Nanobody recognition of a DUF4911 domain-containing protein

The target, a DUF4911 domain-containing protein from Bacillota: MNLFISSKEYDYHTLVKVAEMAGLAGVVGFHQAGDDYLVTFPDSDKTEALIADYKGRLKDLENNIWSH

The starting nanobody, numbered sequentially along its chain: QVQLVESGGGVVQPGRSLRLSCAASGSISSIALMGWYRQAPGKQRELVASIFVGEGITNYADSVKGRFTISRDNSKNTMYLQMNSLKPEDTAVYYCYALGRSSSPSGIREAVDYWGQGTQVTVSS

Backbone model:
């Protein structure tokens, strides 16, 4: 299962760091696909939940950590 | 322009507790993500715990789950690591980490890594 992320929204370092700090290092892969990054998730019945969690963590970066 | 200052390290016996603090100052509104890393002699630095915005958004290394708790006090811009049931294998230099993100007119934001100087935790009998 794959997640496409625009390089205009998040840089590569951010994507990798969020995955690492979410405990996904060694679970997900990263590739470049033109102007997008491809985050590859394993095929499993848990993958849709992992993708939703990862996307939520990326969206949370739009707020600073000291706010609600 | 973010400074991170750790405190609370020390020498303790196995089974005891310590609480680490990390006070953030400077351009703290740019900080999007924080965590604790540790590095034992001869080993690579490893993630211990992380805290995101959003309630209950935390992660822990398997080796510390159930024993360590990461938290924050937004009024003091301070992150904490409560370390209970300490073991000799927890002996390491503990580093506060923050990921900052700058904004840009193009919509591409630059990630900035901020590290504290580290605080030693030694667990020995």
């Amino acid at each position: 299962m794959n997640l496409f992320i625009s390089s205009k929204e998040y840089d590569y370092h951010t994507l990798v760091k969020v995955a690492e700090m979410a405990g996904l290092a060694g679970v997900v892969g990263f590739h470049q696909a033109g102007d997008d990054y491809l985050v590859t998730f394993p095929d499993s019945d848990k993958t849709e939940a992992l993708i939703a969690d990862y996307k939520g963590r990326l969206k949370d970066l739009e707020n600073n950590i000291w706010s609600h | 322009q973010v400074q991170l200052v750790e405190s609370g390290g020390g020498v303790v016996q196995p089974g005891r507790s310590l609480r680490l603090s990390c006070a953030a100052s400077g351009s703290i509104s740019s900080i999007a993500l924080m965590g604790w890393y540790r590095q034992a002699p001869g080993k690579q630095r490893e993630l211990v715990a992380s805290i995101f915005v959003g309630e209950g958004i935390t992660n822990y290394a398997d080796s510390v789950k159930g024993r360590f708790t990461i938290s924050r006090d937004n009024s003091k811009n301070t992150m904490y690591l409560q370390m209970n049931s300490l073991k000799p294998e927890d002996t390491a230099v503990y580093y506060c980490y923050a990921l900052g993100r700058s904004s840009s007119p193009s919509g591409i934001r630059e990630a900035v890594d901020y590290w504290g100087q580290g605080t030693q935790v030694t667990v020995s009998s």

All structures and outcomes described here were predicted by computation, and none was measured in an experiment.

1. R101G removed a CDR3 side chain that hydrogen-bonded to the backbone of target Glu9 and lay against target Tyr10 and Leu61. Computed binding went down sharply, so the starting design remained the parent, the best design to date. No reliable pose emerged, but lost contacts and a more flexible loop may both have contributed.

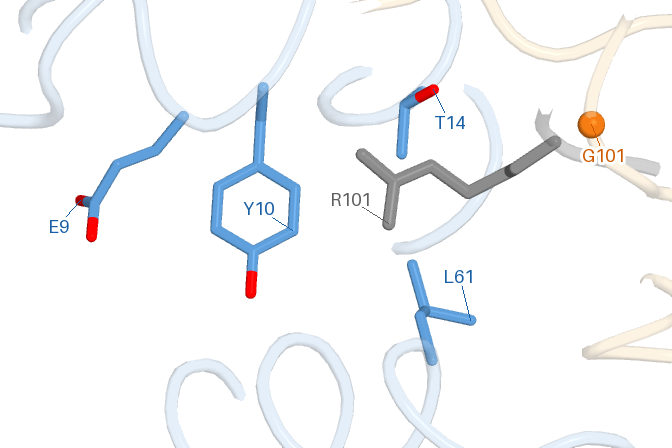
R101G overlaid on the parent's pose, with the old side chain gray, the new residue orange, and target Glu9, Tyr10, Thr14 and Leu61 blue. Throughout, dashed lines are the polar contacts of just the one model drawn; the discussion ignores those that don't recur across predictions.

2. S50R replaced a CDR2 serine that touched target Met21 and hydrogen-bonded to its backbone. The variant was expected to be a weaker binder and was dropped. Its placement was uncertain; arginine probably could not reproduce the short hydroxyl's close approach to the target helix.

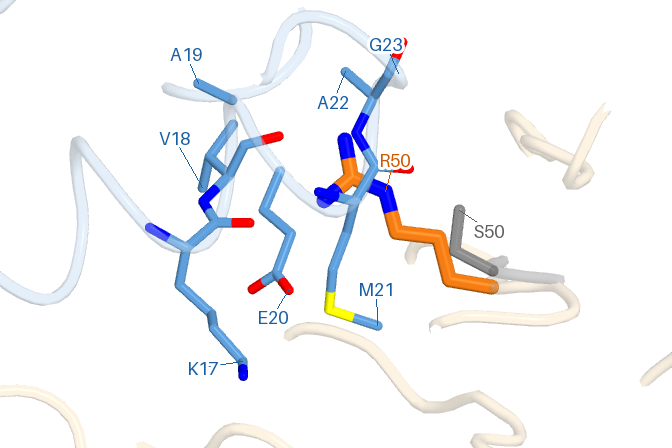
S50R on the parent's pose, beside target Lys17 through Gly23.

3. S50D put a short acidic side chain at the same contact with target Met21. This was predicted to impair binding severely, and serine stayed. No dependable pose was found, but a carboxylate cannot donate a hydrogen bond as serine can, and may have been costly to bury.

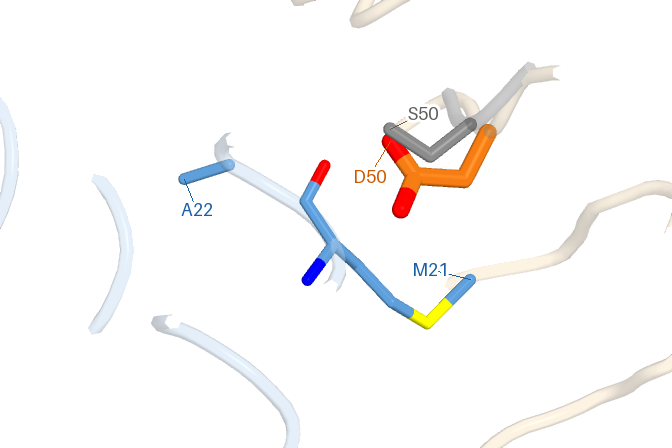
S50D on the parent's pose, with target Met21 and Ala22.

4. Y97Q replaced a CDR3 tyrosine that rested on target Lys17 and Met21. Computed binding fell steeply, and the variant was discarded. The complex could not be modelled with confidence. Glutamine presumably lacked the broad surface with which the ring had covered those long side chains.

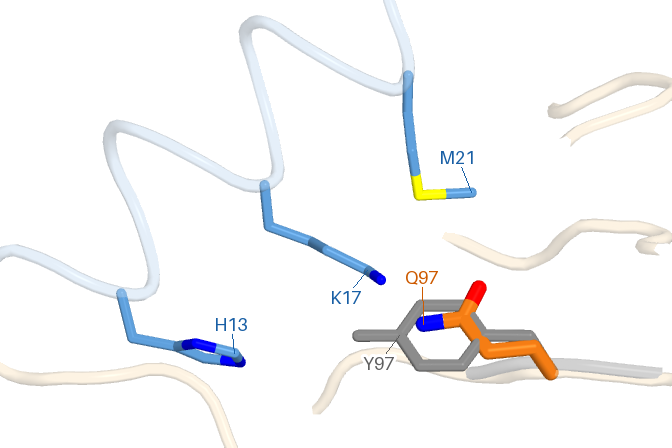
Y97Q on the parent's pose, near target His13, Lys17 and Met21.

5. L33V shortened a CDR1 side chain in contact with target Met21. Predicted binding was essentially unchanged, and the parent was retained. Valine still reached Met21, which likely explained the tolerance. In CDR3, Ala111 gained contact with target Thr14, while Arg101 lost its hold on target Glu9 and Tyr10.

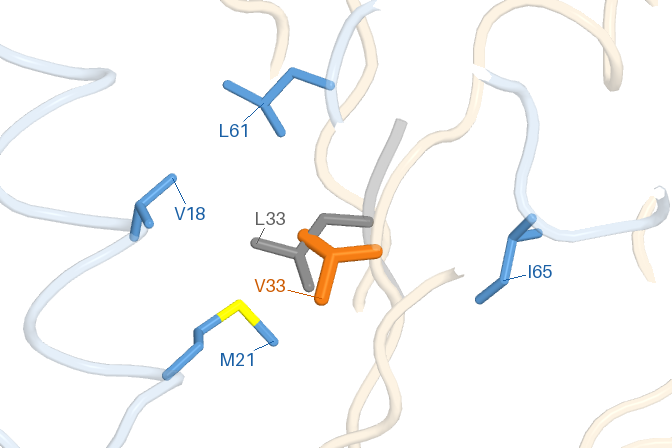
L33V among target Val18, Met21, Leu61 and Ile65.

6. R101I put a branched hydrocarbon in place of the arginine that met target Glu9, Tyr10 and Leu61. Computed binding held about level, and the parent stood. Isoleucine only grazed target Thr14. Binder Ile31 and Met34 lost contact with target Ile65, while binder Val53 reached target Trp66 and the backbone of binder Glu55 bonded to target Asp60. Arginine's particular contacts thus appeared dispensable, suggesting that glycine had suffered from flexibility or lack of bulk.

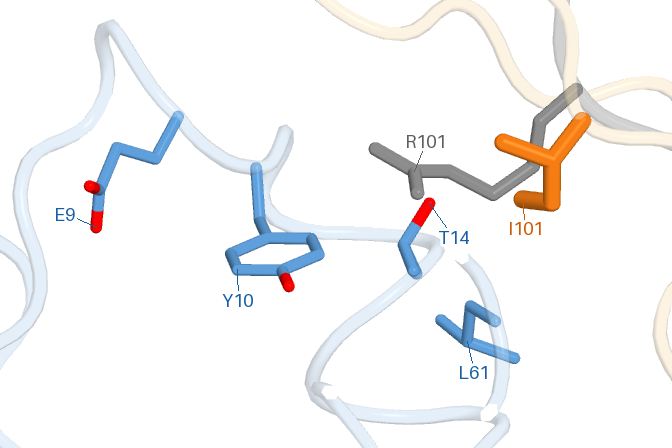
R101I with target Glu9, Tyr10, Thr14 and Leu61.

7. G35M added a long, nonpolar side chain where a CDR1 glycine had just brushed target Met21. It was predicted to diminish binding greatly and was not kept. Without a trustworthy pose, crowding around Met21 could only be inferred.

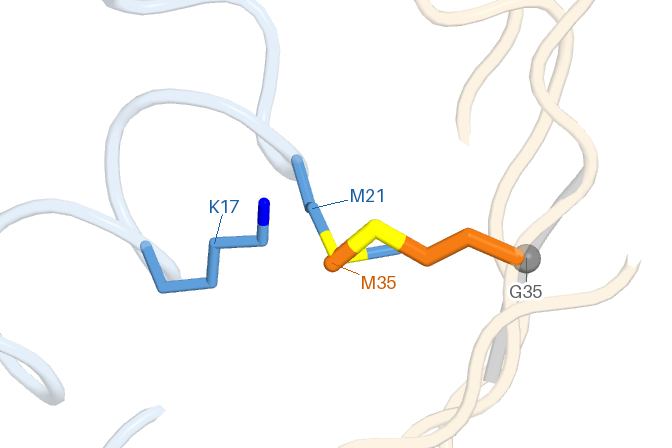
G35M on the parent's pose, with target Lys17 and Met21.

8. S50M exchanged the serine bonded to the backbone of target Met21 for methionine. The variant was expected to be a far weaker binder and was set aside. It too lacked a settled pose. Basic, acidic and nonpolar replacements had all fared poorly, pointing to a need for serine's small size, its hydroxyl, or both.

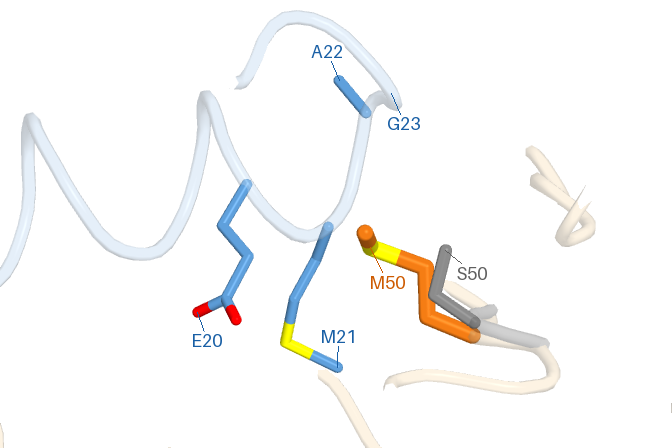
S50M on the parent's pose, beside target Glu20 through Gly23.

9. V53N placed an amide in CDR2, where valine had leaned on target Asn63 and Ile65. The replacement was predicted to improve binding, and this variant became the parent. Asn53 kept the Ile65 contact and hydrogen-bonded to target Ser67 and the backbone of target Asn64, while its own backbone bonded to target Asp60. Satisfying these polar groups probably outweighed a lost contact between binder Met34 and target Ile65.

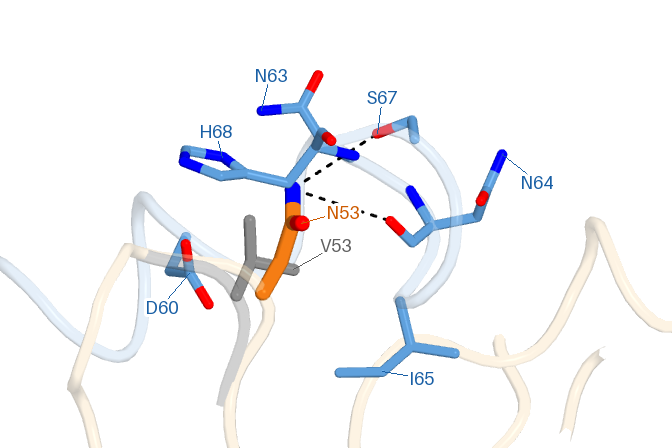
V53N with target Asp60, Asn63, Asn64, Ile65 and Ser67.

10. G35R introduced a large cation at the glycine bordering target Met21. Computed binding dropped far below that of the new parent, which was kept. No convincing pose resulted. Lack of room was again plausible, perhaps compounded by repulsion from target Lys17.

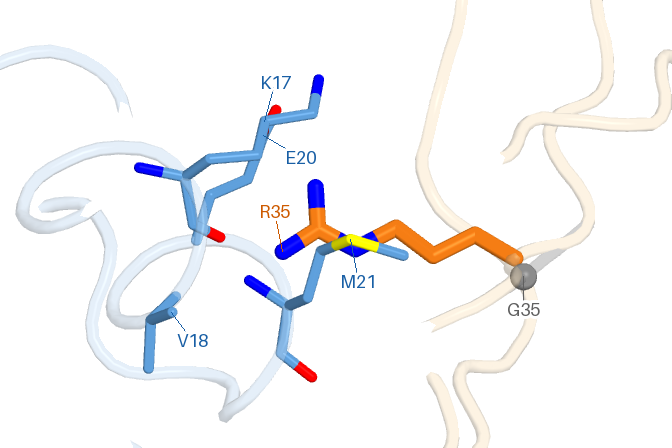
G35R on the parent's pose, near target Lys17, Val18, Glu20 and Met21.

11. I108R replaced a CDR3 isoleucine lying against target Lys8. It was predicted to boost binding and was carried forward with V53N. Arg108 made only glancing contact with target Ser7. Elsewhere, binder Phe52 gained contact with target Leu61 and binder Arg72 with target Trp66, while binder Asn53 shifted its packing from target Ile65 to Asn63. The local contacts did not explain the gain, although arginine may have suited this polar loop better.

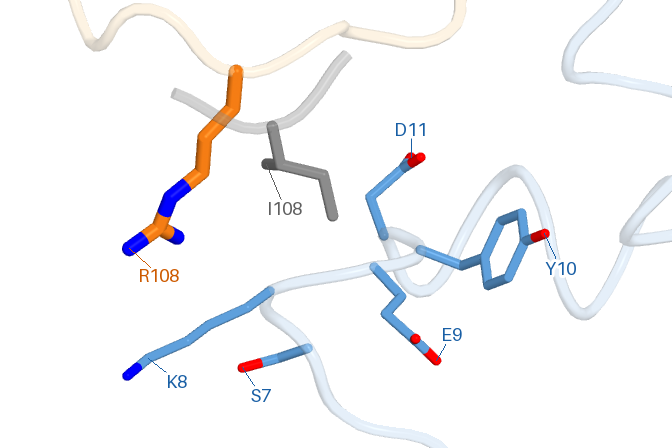
I108R alongside target Ser7 through Asp11.

12. E55K reversed the charge of a CDR2 residue that touched target His68. Computed binding went down, and glutamate was retained. Lysine found no lasting partner. Binder Ile57 and Thr58 lost their contacts with target Arg57, and binder Phe52 traded target Leu61 for Met21 and Ala22. Added positive charge may have disfavored the loop's approach to Arg57.

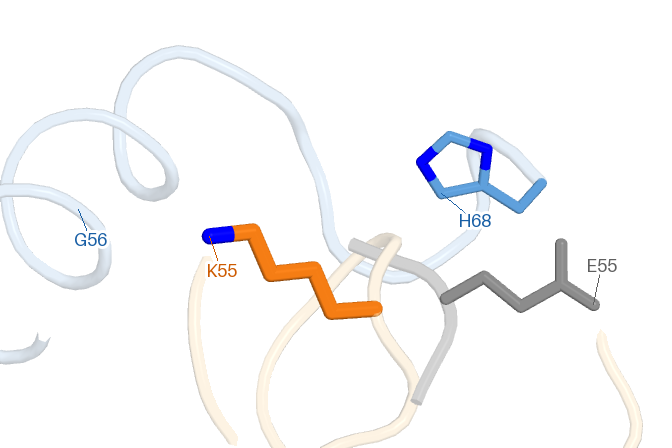
E55K with target Gly56 and His68.

13. G35D placed a carboxylate at the glycine that skimmed target Met21. A much weaker binder was expected, and the parent was unchanged. Asp35 formed a salt bridge with target Lys17, but framework Tyr37 lost its hydrogen bond and packing with target Glu20, and framework Leu47 parted from Met21. The ion pair apparently could not repay that disruption; every side chain tried here seemed to disturb a close fit.

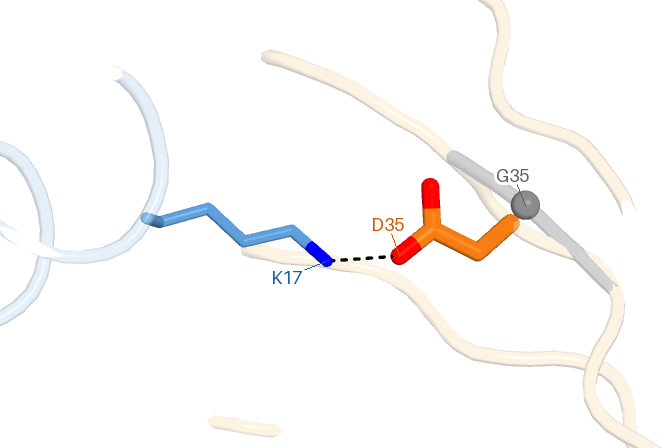
G35D and target Lys17, with the parent overlaid on the variant's pose.

14. I31N made polar a CDR1 residue that met target Ile65 through both packing and a backbone-to-backbone hydrogen bond. It was predicted to impair binding heavily and was rejected. The nanobody shifted, leaving Asn31 in faint contact with target Asp60 and Asn64. Target Trp66 lost its bond to binder Ile28 and its contact with binder Met34, meeting binder Val2 and Ala32 instead. Isoleucine probably helped position CDR1, since losing its Ile65 contacts had been tolerated in variant 6.

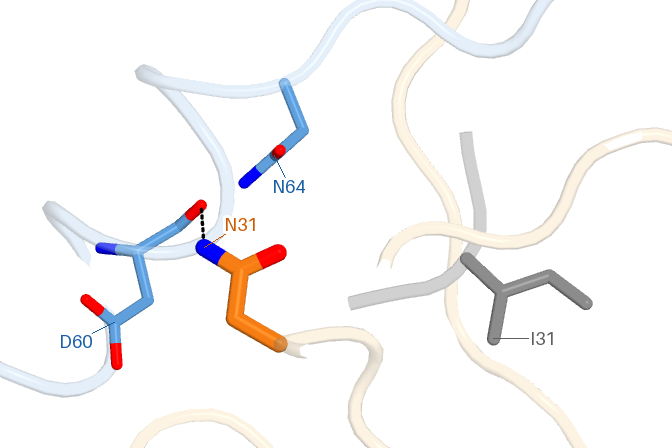
I31N near target Asp60 and Asn64, with the parent overlaid on the variant's pose.

15. F52G removed a CDR2 ring that contacted target Val18, Arg57 and Leu61. Computed binding went up, and the replacement joined V53N and I108R in the parent. Gly52 scarcely met target Asp60 and Ile65, but binder Asn53 now packed against Ile65 and bonded to its backbone, and binder Ile57 reached Asp60. Less bulk or greater backbone freedom likely let the neighboring residues settle closer.

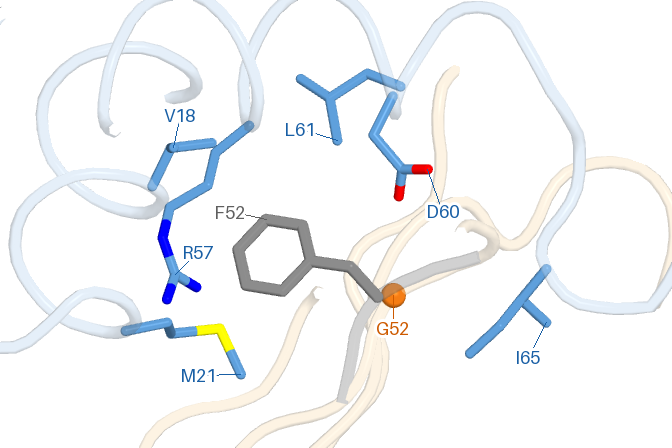
F52G among target Val18, Met21, Arg57, Asp60, Leu61 and Ile65.

16. G54P constrained a CDR2 position whose backbone hydrogen-bonded to target Asp60. The replacement was predicted to diminish binding drastically and was abandoned. Proline hardly touched Asp60, binder Ile57 lost contact with it, and binder Asn53 lost its bonds to target Asp60 and Ser67. New CDR3 contacts did not compensate. Proline, with its rigid ring and no amide hydrogen, probably disrupted the loop's bonding pattern.

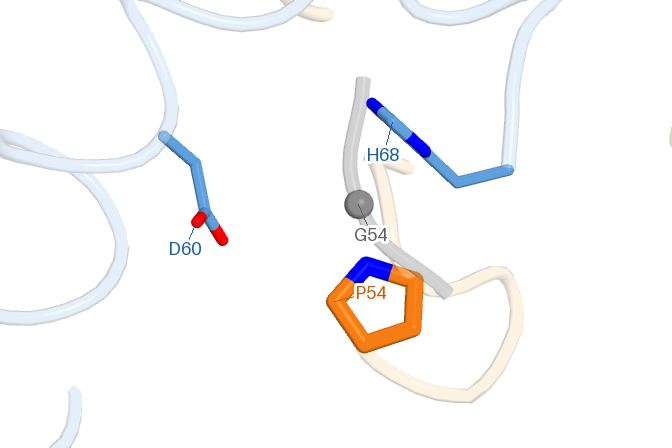
G54P with target Asp60 and His68.

17. G54R put a positive side chain on the same glycine bonded to target Asp60. The variant was expected to be a weaker binder and was not adopted. Arg54 packed against Asp60 and formed a salt bridge with it, yet the backbone bonds from binder positions 53 and 54 to that residue disappeared, as did contact between binder Leu33 and target Leu61. The loop seemed to need a conformation most accessible to glycine.

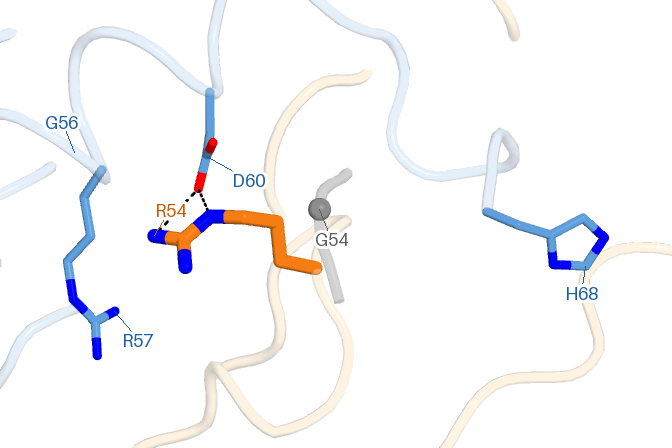
G54R with target Gly56, Arg57, Asp60 and His68.

The best design combined F52G, V53N and I108R. It had a confidently modelled interface and was expected to be a much stronger binder than the starting nanobody.

Its sequence: QVQLVESGGGVVQPGRSLRLSCAASGSISSIALMGWYRQAPGKQRELVASIGNGEGITNYADSVKGRFTISRDNSKNTMYLQMNSLKPEDTAVYYCYALGRSSSPSGRREAVDYWGQGTQVTVSS

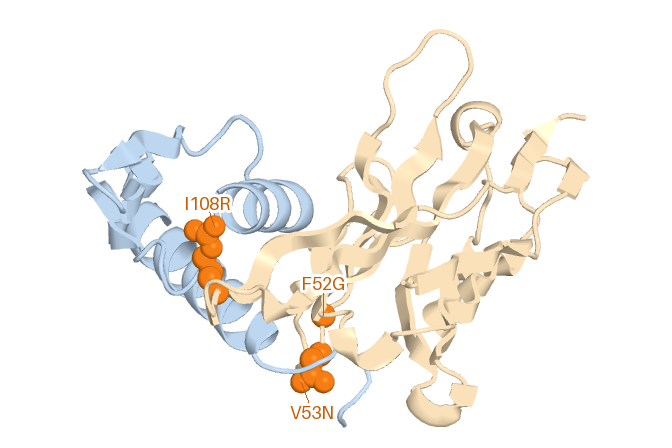
The final complex, with the target pale blue, the binder pale orange and side chains that differ from the start as orange spheres.

The predictions favored a binder that engaged both the target helix around Met21 and the stretch from Arg57 to Ser67. Binder Leu33, Leu47 and Tyr97 surrounded Met21, binder Ser50 and Asn59 bonded to its backbone, and binder Tyr37 bonded to target Lys17 and Glu20. Here the preferences were an aromatic ring at 97, a small hydroxyl at 50 and no side chain at 35, with leucine or valine acceptable at 33.

Target Ile65 and Trp66 were met by nonpolar CDR1 residues Ile28, Ile31 and Met34, supported by framework Arg72, Asn74 and Asn77. Beside them, predicted binding was best with an amide at binder position 53, glycines at 52 and 54, and glutamate rather than lysine at 55. In CDR3, arginine was preferred to isoleucine at 108, whereas 101 accepted either but not glycine. The predictions argued against crowding target Met21, putting a polar amide at binder position 31, stiffening the CDR2 turn, and gaining a salt bridge at the expense of existing hydrogen bonds and packing.